Mutating a minibinder against hydroperoxy fatty acid reductase gpx1

The target, hydroperoxy fatty acid reductase gpx1, has this sequence: MTAQANNTIYGFSANALDGSPVALRDFEGKVLLIVNTASQCGFTPQYQGLQALYNRFGDRGFTVLGFPCNQFGQQEPGGSGEIKNFCETRYGVTFPLFEKVEVNGPNAHPLFKFLTAASPGMAIPFLGGAEDIKWNFTKFLVDRQGKVVKRYGSIAKPDEIAADIEKLL

The starting design is an 87-residue minibinder: MSEEEESRNLERVARRLVEIMRRGGPVDAVVAEMLEVVERYLRRHFSEEEAAELIRRLLELSSGTGKNSLIEMIVFIFEVKERRRRQ

Structure prediction before any mutation:
Amino acid sequence: MTAQANNTIYGFSANALDGSPVALRDFEGKVLLIVNTASQCGFTPQYQGLQALYNRFGDRGFTVLGFPCNQFGQQEPGGSGEIKNFCETRYGVTFPLFEKVEVNGPNAHPLFKFLTAASPGMAIPFLGGAEDIKWNFTKFLVDRQGKVVKRYGSIAKPDEIAADIEKLL
Amino acid sequence: MSEEEESRNLERVARRLVEIMRRGGPVDAVVAEMLEVVERYLRRHFSEEEAAELIRRLLELSSGTGKNSLIEMIVFIFEVKERRRRQ
């Protein structure tokens, strides 16, 4: 089993926003920024910066993987069609988006269970332990071998991550 | 003021935001105090340029209303503490 063999993201799969299954090994060799997203959040304008990272680095083996999530303040209530329309029309998103997932708790998507265990954040009294994702627009940087390198919290703007991306390219 | 005292002040204002979420209370006054405490912390411990940027982000979050805005400000406070720790 791929996840057991390499401690990488390549053993996981997820459904694209159109419902089709995607094996994460399809991104092998790329640097990835994996982000839980929402359309009704104070941090939602970060889609602009995420798209800018994709525009800047996409031809050099980088992509963003966006995972909509409704667990934080119920700020992503819509279905895949509404999410697709919002991201395309408001922010011109062209990087891959996936079907809405849970990222914390017993029903968290296996990819996010792996990411949070591999790169814990900080415990926040009142909001959760070190592994728990605390809010929308938490980000995980993954190297070309599928290994999780770093977690970034919600206040980290995408442009602050650019140097770390370039270092891995 | 020692850095330990400043860290306690940040946690104190975060706790007051939590109390507003749970029980209600004088939200405008608590947010105003939180802004003063966090802005002073940022200006003291970060470069002028970085402090100004982080203050702008905090002010944008504080213009929201309701429970989600309070949680976003709590997240902000703790992520600022973590950013300082990594310095």

The site is made mostly of target loops. One holds Gly42, with Phe43 just after it, and nearby lie Gly73 and Trp135. Another runs from Met122 to Leu127 and is rich in hydrophobic side chains. A further stretch, Gly153 to Lys157, offers backbone groups and the side chain of Ile155, with Glu160 close by. The binder lays helix 4 across this surface, with added contacts from helices 1 and 3.

Every structure and every effect on binding described here comes from computer prediction, and none is measured. Each variant is made from the current lead, the best design up to that point, and is compared with it.

1. What happens with I55V and E82D together? Binder Ile55, in helix 3, has no lasting contact with the target, while Glu82, in helix 4, rests against target Met122. The predicted effect is positive, and both mutations are carried forward. Val55 stays clear of the target, and Asp82 still meets Met122. Each side chain is shorter by one carbon and keeps its chemical character. The contacts do not explain the gain, and neither mutation can be credited alone.

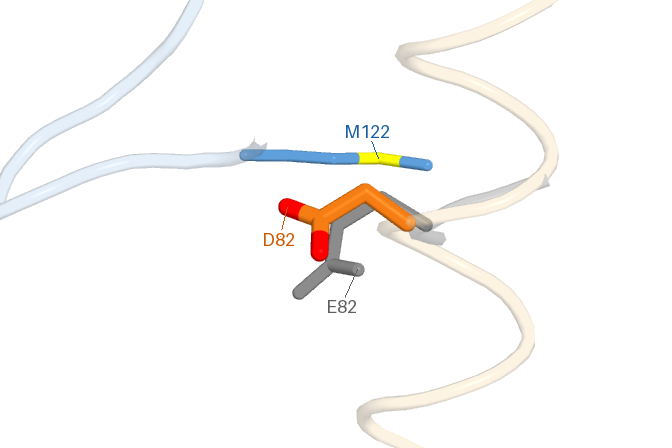
E82D beside target Met122, with the old side chain in gray, the new one in orange and target residues in blue. Only one of the repeated predictions is pictured each time, with dashes for its possible hydrogen bonds; a bond that most other predictions lack is treated as absent in the text.

2. How does F76V fare? Binder Phe76, in helix 4, lies against target Ile155. The variant ranks lower, so Phe76 stays. Val76 still reaches Ile155, but a small branched side chain offers much less surface than an aromatic ring. The likely cost is looser hydrophobic packing against the same partner.

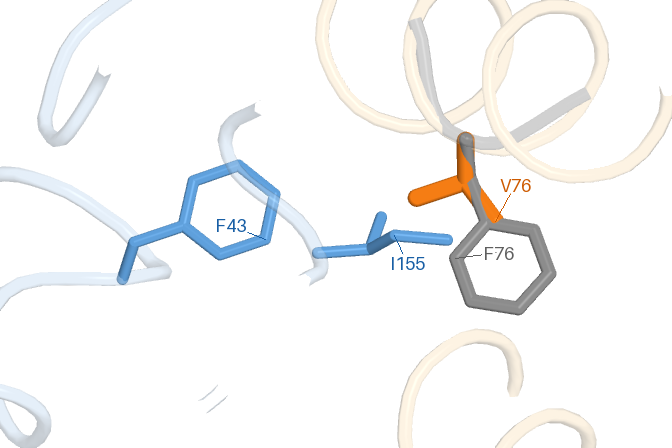
F76V with target Phe43 and Ile155.

3. What does D82L do? Binder Asp82 sits against target Met122, and the mutation replaces its charge with a hydrophobic group. Predicted binding is much weaker, and the current lead is unchanged. Leu82 also touches Met122, so the contacts give no clear reason. Leucine would seem a natural partner for methionine, but this position may prefer a polar, acidic group, perhaps because it is partly exposed to water.

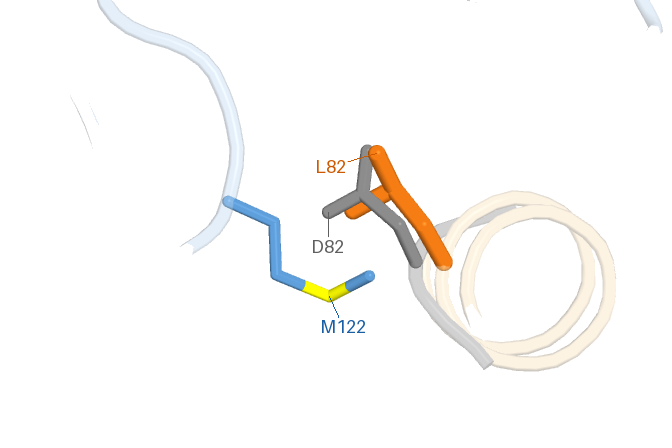
D82L with target Met122.

4. What follows from pairing F78Y with V80A? Both lie in binder helix 4, where Phe78 presses on target Ile124 and Pro125, and Val80 only grazes Ile155. This variant is superior by the score and becomes the current lead. Tyr78 keeps the same partners, and Ala80 remains at the fringe of Ile155. Tyrosine preserves the ring while adding a hydroxyl, and alanine favors a helix more than valine does. Either could help, but the contacts do not show which.

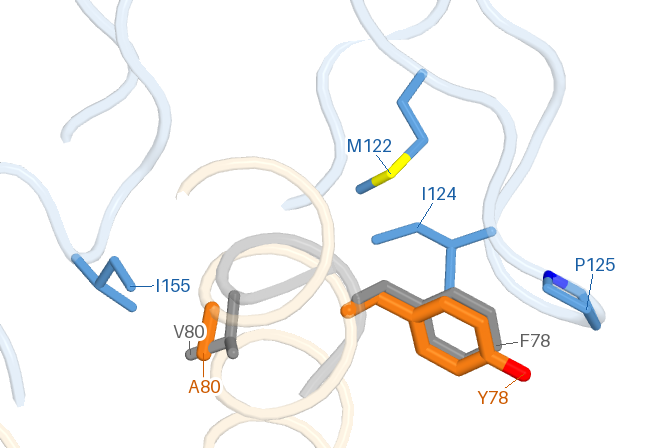
F78Y and V80A with target Met122, Ile124, Pro125 and Ile155.

5. What is the effect of S63R? Binder Ser63, in helix 3, makes no consistent contact with the target. Predicted affinity is about the same, and the mutation is not kept. Arg63 finds no steady partner either, which probably explains why the added length and positive charge make so little difference.

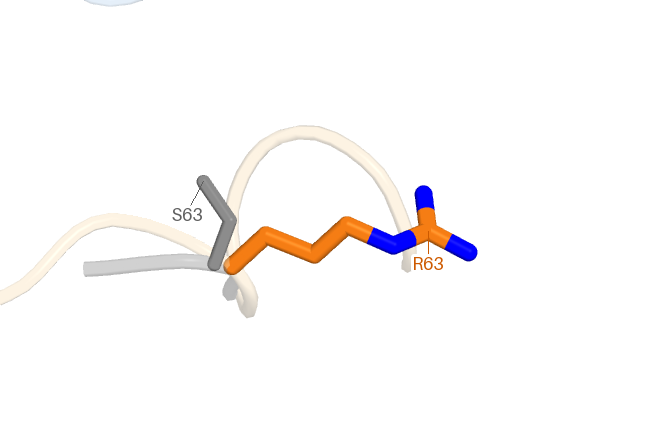
S63R, with no target residue near enough to be drawn.

6. How do V75H and D82N perform together? In binder helix 4, Val75 lightly brushes target Ile124, Leu127, Trp135 and Ser154, and Asp82 contacts Met122. The predicted effect is strongly negative, and both mutations are dropped. The model cannot place this binder reliably, so there are no new contacts to interpret. A larger, more polar histidine may crowd the mostly hydrophobic space around Val75, and asparagine removes the charge at position 82. Their shares of the loss cannot be separated.

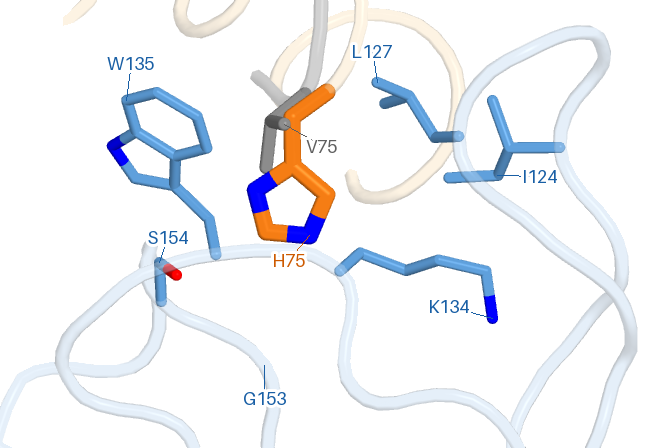
V75H with target Ile124, Leu127, Lys134, Trp135, Gly153 and Ser154.

7. Where does the combination of F76Y and Y78P rank? Binder Phe76 leans on target Ile155, and Tyr78 covers Ile124 and Pro125. It ranks far lower than the current lead, which stands. No trustworthy arrangement of the complex emerges. Proline is the likelier cause, since it removes the ring and lacks the backbone NH needed for hydrogen bonding within helix 4. The hydroxyl added at position 76 is not tested alone, so its effect remains unknown.

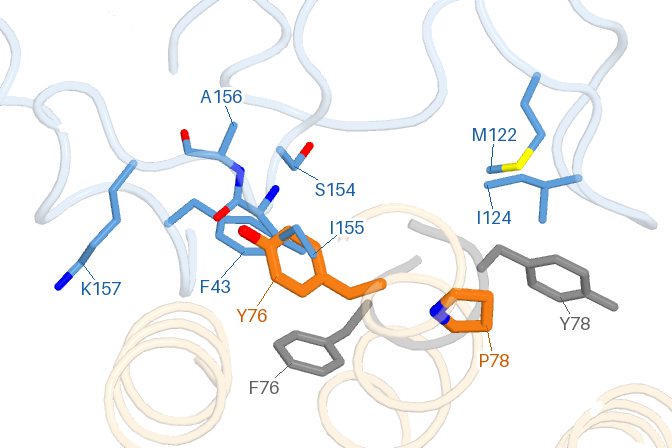
Y78P and F76Y, laid onto the earlier design's pose, with target Phe43, Met122, Ile124 and Ser154 to Lys157.

8. What comes of E53S? Binder Glu53, in helix 3, forms a salt bridge with target Lys157. Predicted binding is stronger, and Ser53 joins the current lead. The serine has no steady target contact, so the salt bridge is gone. Meanwhile, the positive charge of binder Arg57 no longer sits close to that of Lys157, although binder Glu50 now approaches the like charge of target Glu160. Relief of the repulsion at Arg57 may outweigh the costs, and an exposed salt bridge often contributes little because water competes for both partners.

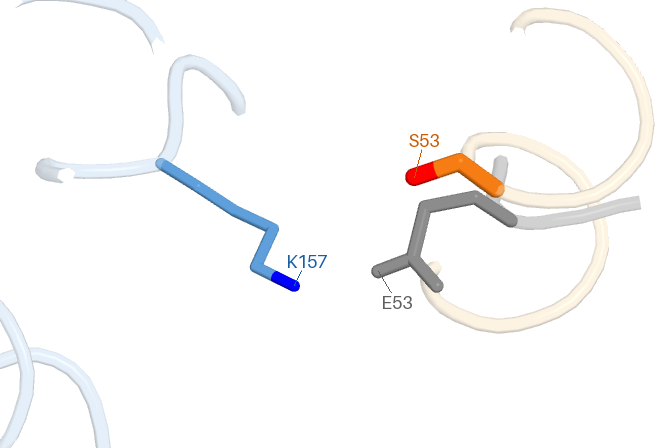
E53S with target Lys157.

9. What results from I74N with E79R? In binder helix 4, Ile74 makes only glancing contact with target Leu127. Glu79 lies along Gly153, Ser154 and Ile155 and hydrogen-bonds to the backbone of the last two. The variant is far inferior by the score and is set aside. Its position on the target is uncertain. A carboxylate can accept hydrogen bonds from backbone NH groups, whereas the arginine side chain is a donor, so those bonds are probably lost. Asn74 may also weaken the binder's own hydrophobic packing.

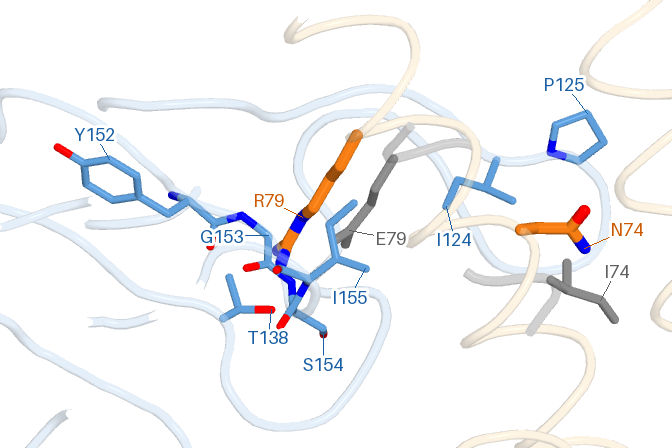
E79R and I74N, laid onto the earlier design's pose, with target Ile124, Pro125, Thr138 and Tyr152 to Ile155.

10. What do N68F and E79M do together? Binder Asn68, in helix 4, hydrogen-bonds to the backbone of target Gly73 and nestles against Gly73, Gln75 and Trp135. Glu79 holds the backbone of target Ser154 and Ile155. Predicted affinity is much lower, and neither mutation is retained. The prediction yields no dependable binding geometry. Both mutations swap a hydrogen-bonding side chain for a hydrophobic one, which plausibly removes anchors at separate points along the helix, though either could account for most of the loss.

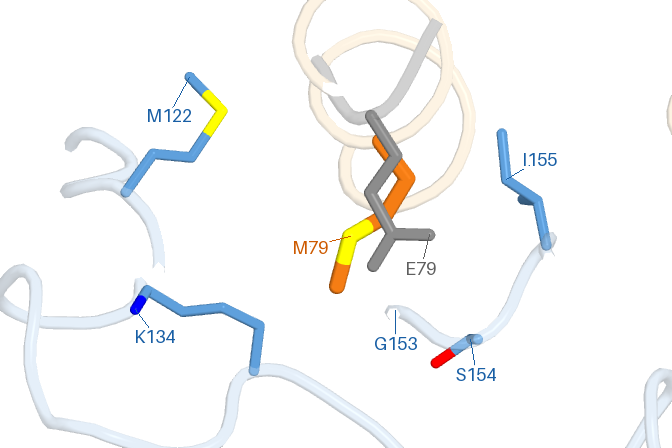
E79M with target Met122, Lys134, Gly153, Ser154 and Ile155.

11. How does the design respond to I71Q and E72D? In binder helix 4, Ile71 fits against target Leu127 and Trp135. Glu72 lies on Phe43 and Trp135 and hydrogen-bonds to both Trp135 and the Gly42 backbone. The variant ranks far lower, leaving the current lead in place. Gln71 keeps Trp135 but loses Leu127. Asp72 retains the hydrogen bonds and the Phe43 contact, yet neither it nor binder Asn68 packs against Trp135 any longer. Binder Arg57 also returns toward the charge of target Lys157. Thinner packing around Leu127 and Trp135 is a likely reason, with both mutations possibly contributing.

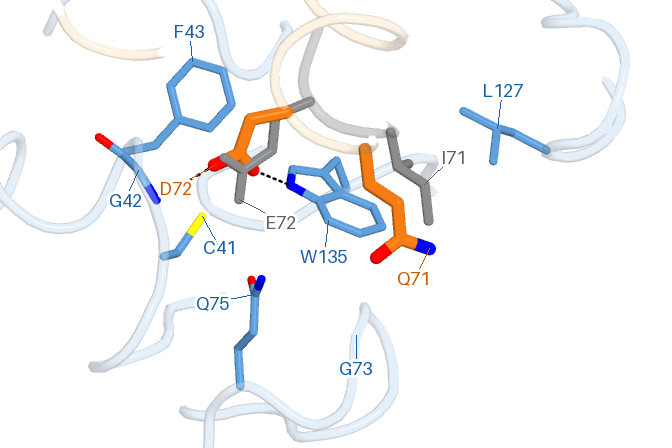
E72D and I71Q with target Cys41, Gly42, Phe43, Gly73, Gln75, Leu127 and Trp135.

12. What is the effect of Y78L? In the current lead, binder Tyr78 spans target Met122, Ile124 and Pro125. Predicted binding is weaker, so the tyrosine stays. Leu78 touches only Ile124. Since phenylalanine also reaches Pro125 from this position, a broad aromatic ring appears to cover the loop better than an aliphatic side chain.

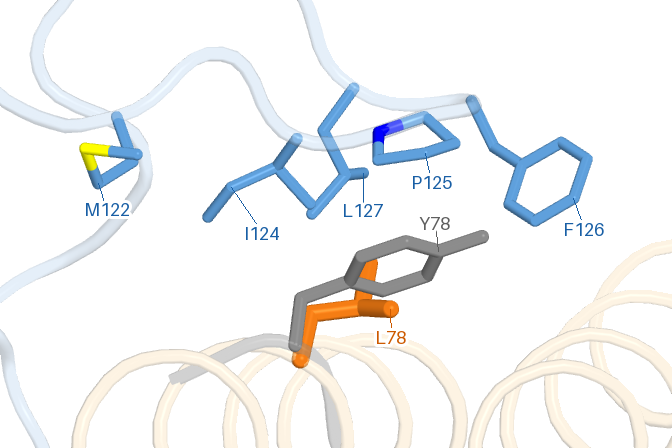
Y78L with target Met122 and Ile124 to Leu127.

13. How does E72F compare? Binder Glu72 combines packing against target Phe43 and Trp135 with hydrogen bonds to Gly42 and Trp135. The predicted effect is large and negative, and Glu72 is kept. Phe72 contacts Phe43 and Ile155 but gives up the hydrogen bonds and the Trp135 contact. Among other shifts, binder Asn68 leaves target Gln75, and binder Ile74 settles onto Leu127. This single mutation suggests that, even among aromatic neighbors, hydrophobic bulk cannot replace the polar interactions of glutamate.

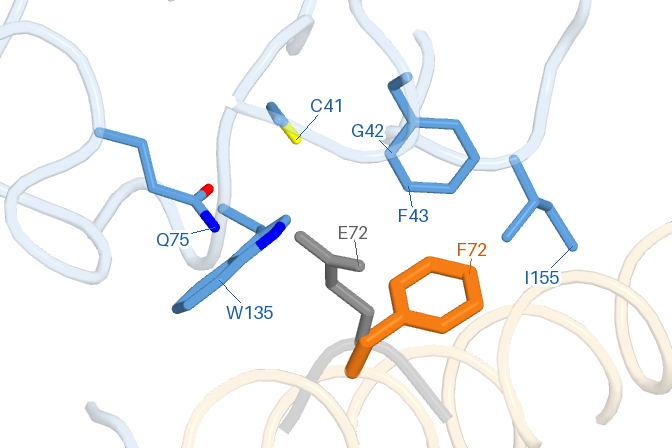
E72F with target Cys41, Gly42, Phe43, Gln75, Trp135 and Ile155.

14. What happens when R15D accompanies E79F? Binder Arg15, in helix 1, rests on target Phe126, and Glu79 is hydrogen-bonded to the backbone of Ser154 and Ile155. The pair is inferior by the score and is not adopted. Asp15 has no lasting contact, though binder Arg22 now meets Phe126. Phe79 touches only Ile155, without hydrogen bonds, and binder Leu61 and Asn68 lose target Gly42 and Gln75, respectively. Missing backbone bonds would fit every replacement of Glu79 tried, but each comes with a second mutation.

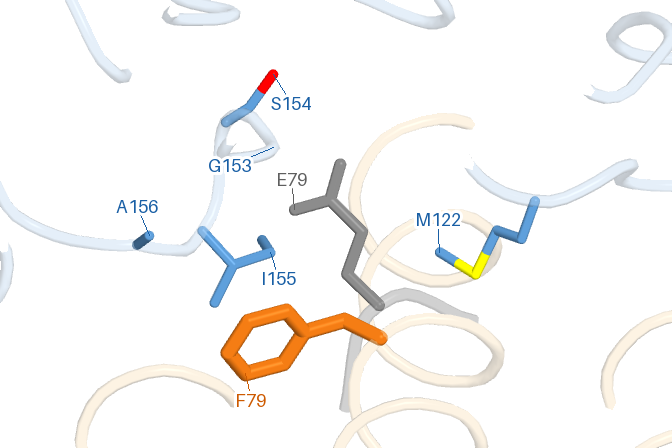
E79F with target Met122 and Gly153 to Ala156.

15. How do R15L and E72R fare? Binder Arg15 contacts target Phe126, while Glu72 hydrogen-bonds to Gly42 and Trp135 and lies against Phe43 and Trp135. Predicted affinity is lower, and the current lead holds. Leu15 touches Pro125 instead of Phe126. Arg72 keeps the packing against Phe43 and Trp135, presumably through its long carbon chain, but loses the hydrogen bonds. Binder Leu61 and Asn68 again part from Gly42 and Gln75, while Ile74 gains Leu127. The lost bonds probably matter, although R15L may share the cost.

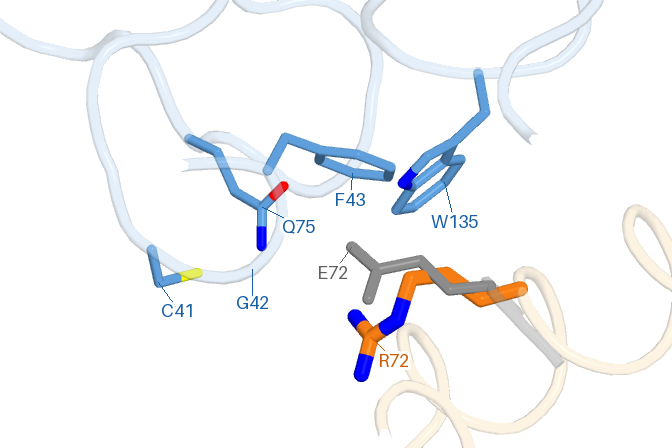
E72R with target Cys41, Gly42, Phe43, Gln75 and Trp135.

The best design overall is variant 8, which carries E53S, I55V, F78Y, V80A and E82D. It ranks far higher than the starting design, and its interface is predicted with confidence.

Its sequence is: MSEEEESRNLERVARRLVEIMRRGGPVDAVVAEMLEVVERYLRRHFSEEEAASLVRRLLELSSGTGKNSLIEMIVFIYEAKDRRRRQ

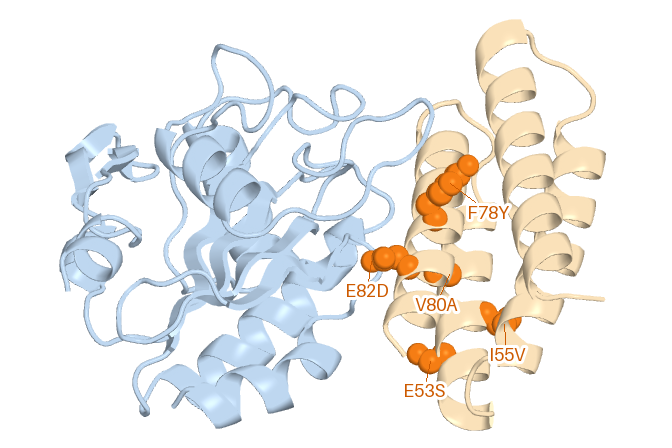
The whole final complex, with the target in pale blue, the binder in pale orange and the side chains that differ from the start as orange spheres.

The predictions favor a binder whose helix 4 combines polar anchors with hydrophobic packing. The best-supported anchor is binder Glu72, which bonds to target Gly42 and Trp135 and is long enough to lie against the tryptophan. Binder Glu79, at the Ser154 and Ile155 backbone, and Asn68, at the Gly73 backbone, also look worth keeping, though that evidence comes from paired mutations. For packing, the predictions prefer aromatic rings at binder position 76, against Ile155, and position 78, across the Met122 to Pro125 loop. They also appear to favor a hydrophobic Ile71 against Leu127 and Trp135.

At the edges, the favored design has an acidic Asp82 beside target Met122 and a small, neutral Ser53 in place of a salt bridge to Lys157. It retains binder Arg57 and Arg83 paired with Glu160, Leu61 against Gly42 and Phe43, and Arg15 and Val18 on Phe126, though none of these is tested alone. The predictions argue against hydrophobic or positive replacements for the polar anchors, smaller aliphatic side chains in place of the rings, and leucine at position 82. More tentatively, they disfavor a bulky polar residue at position 75 and proline within helix 4.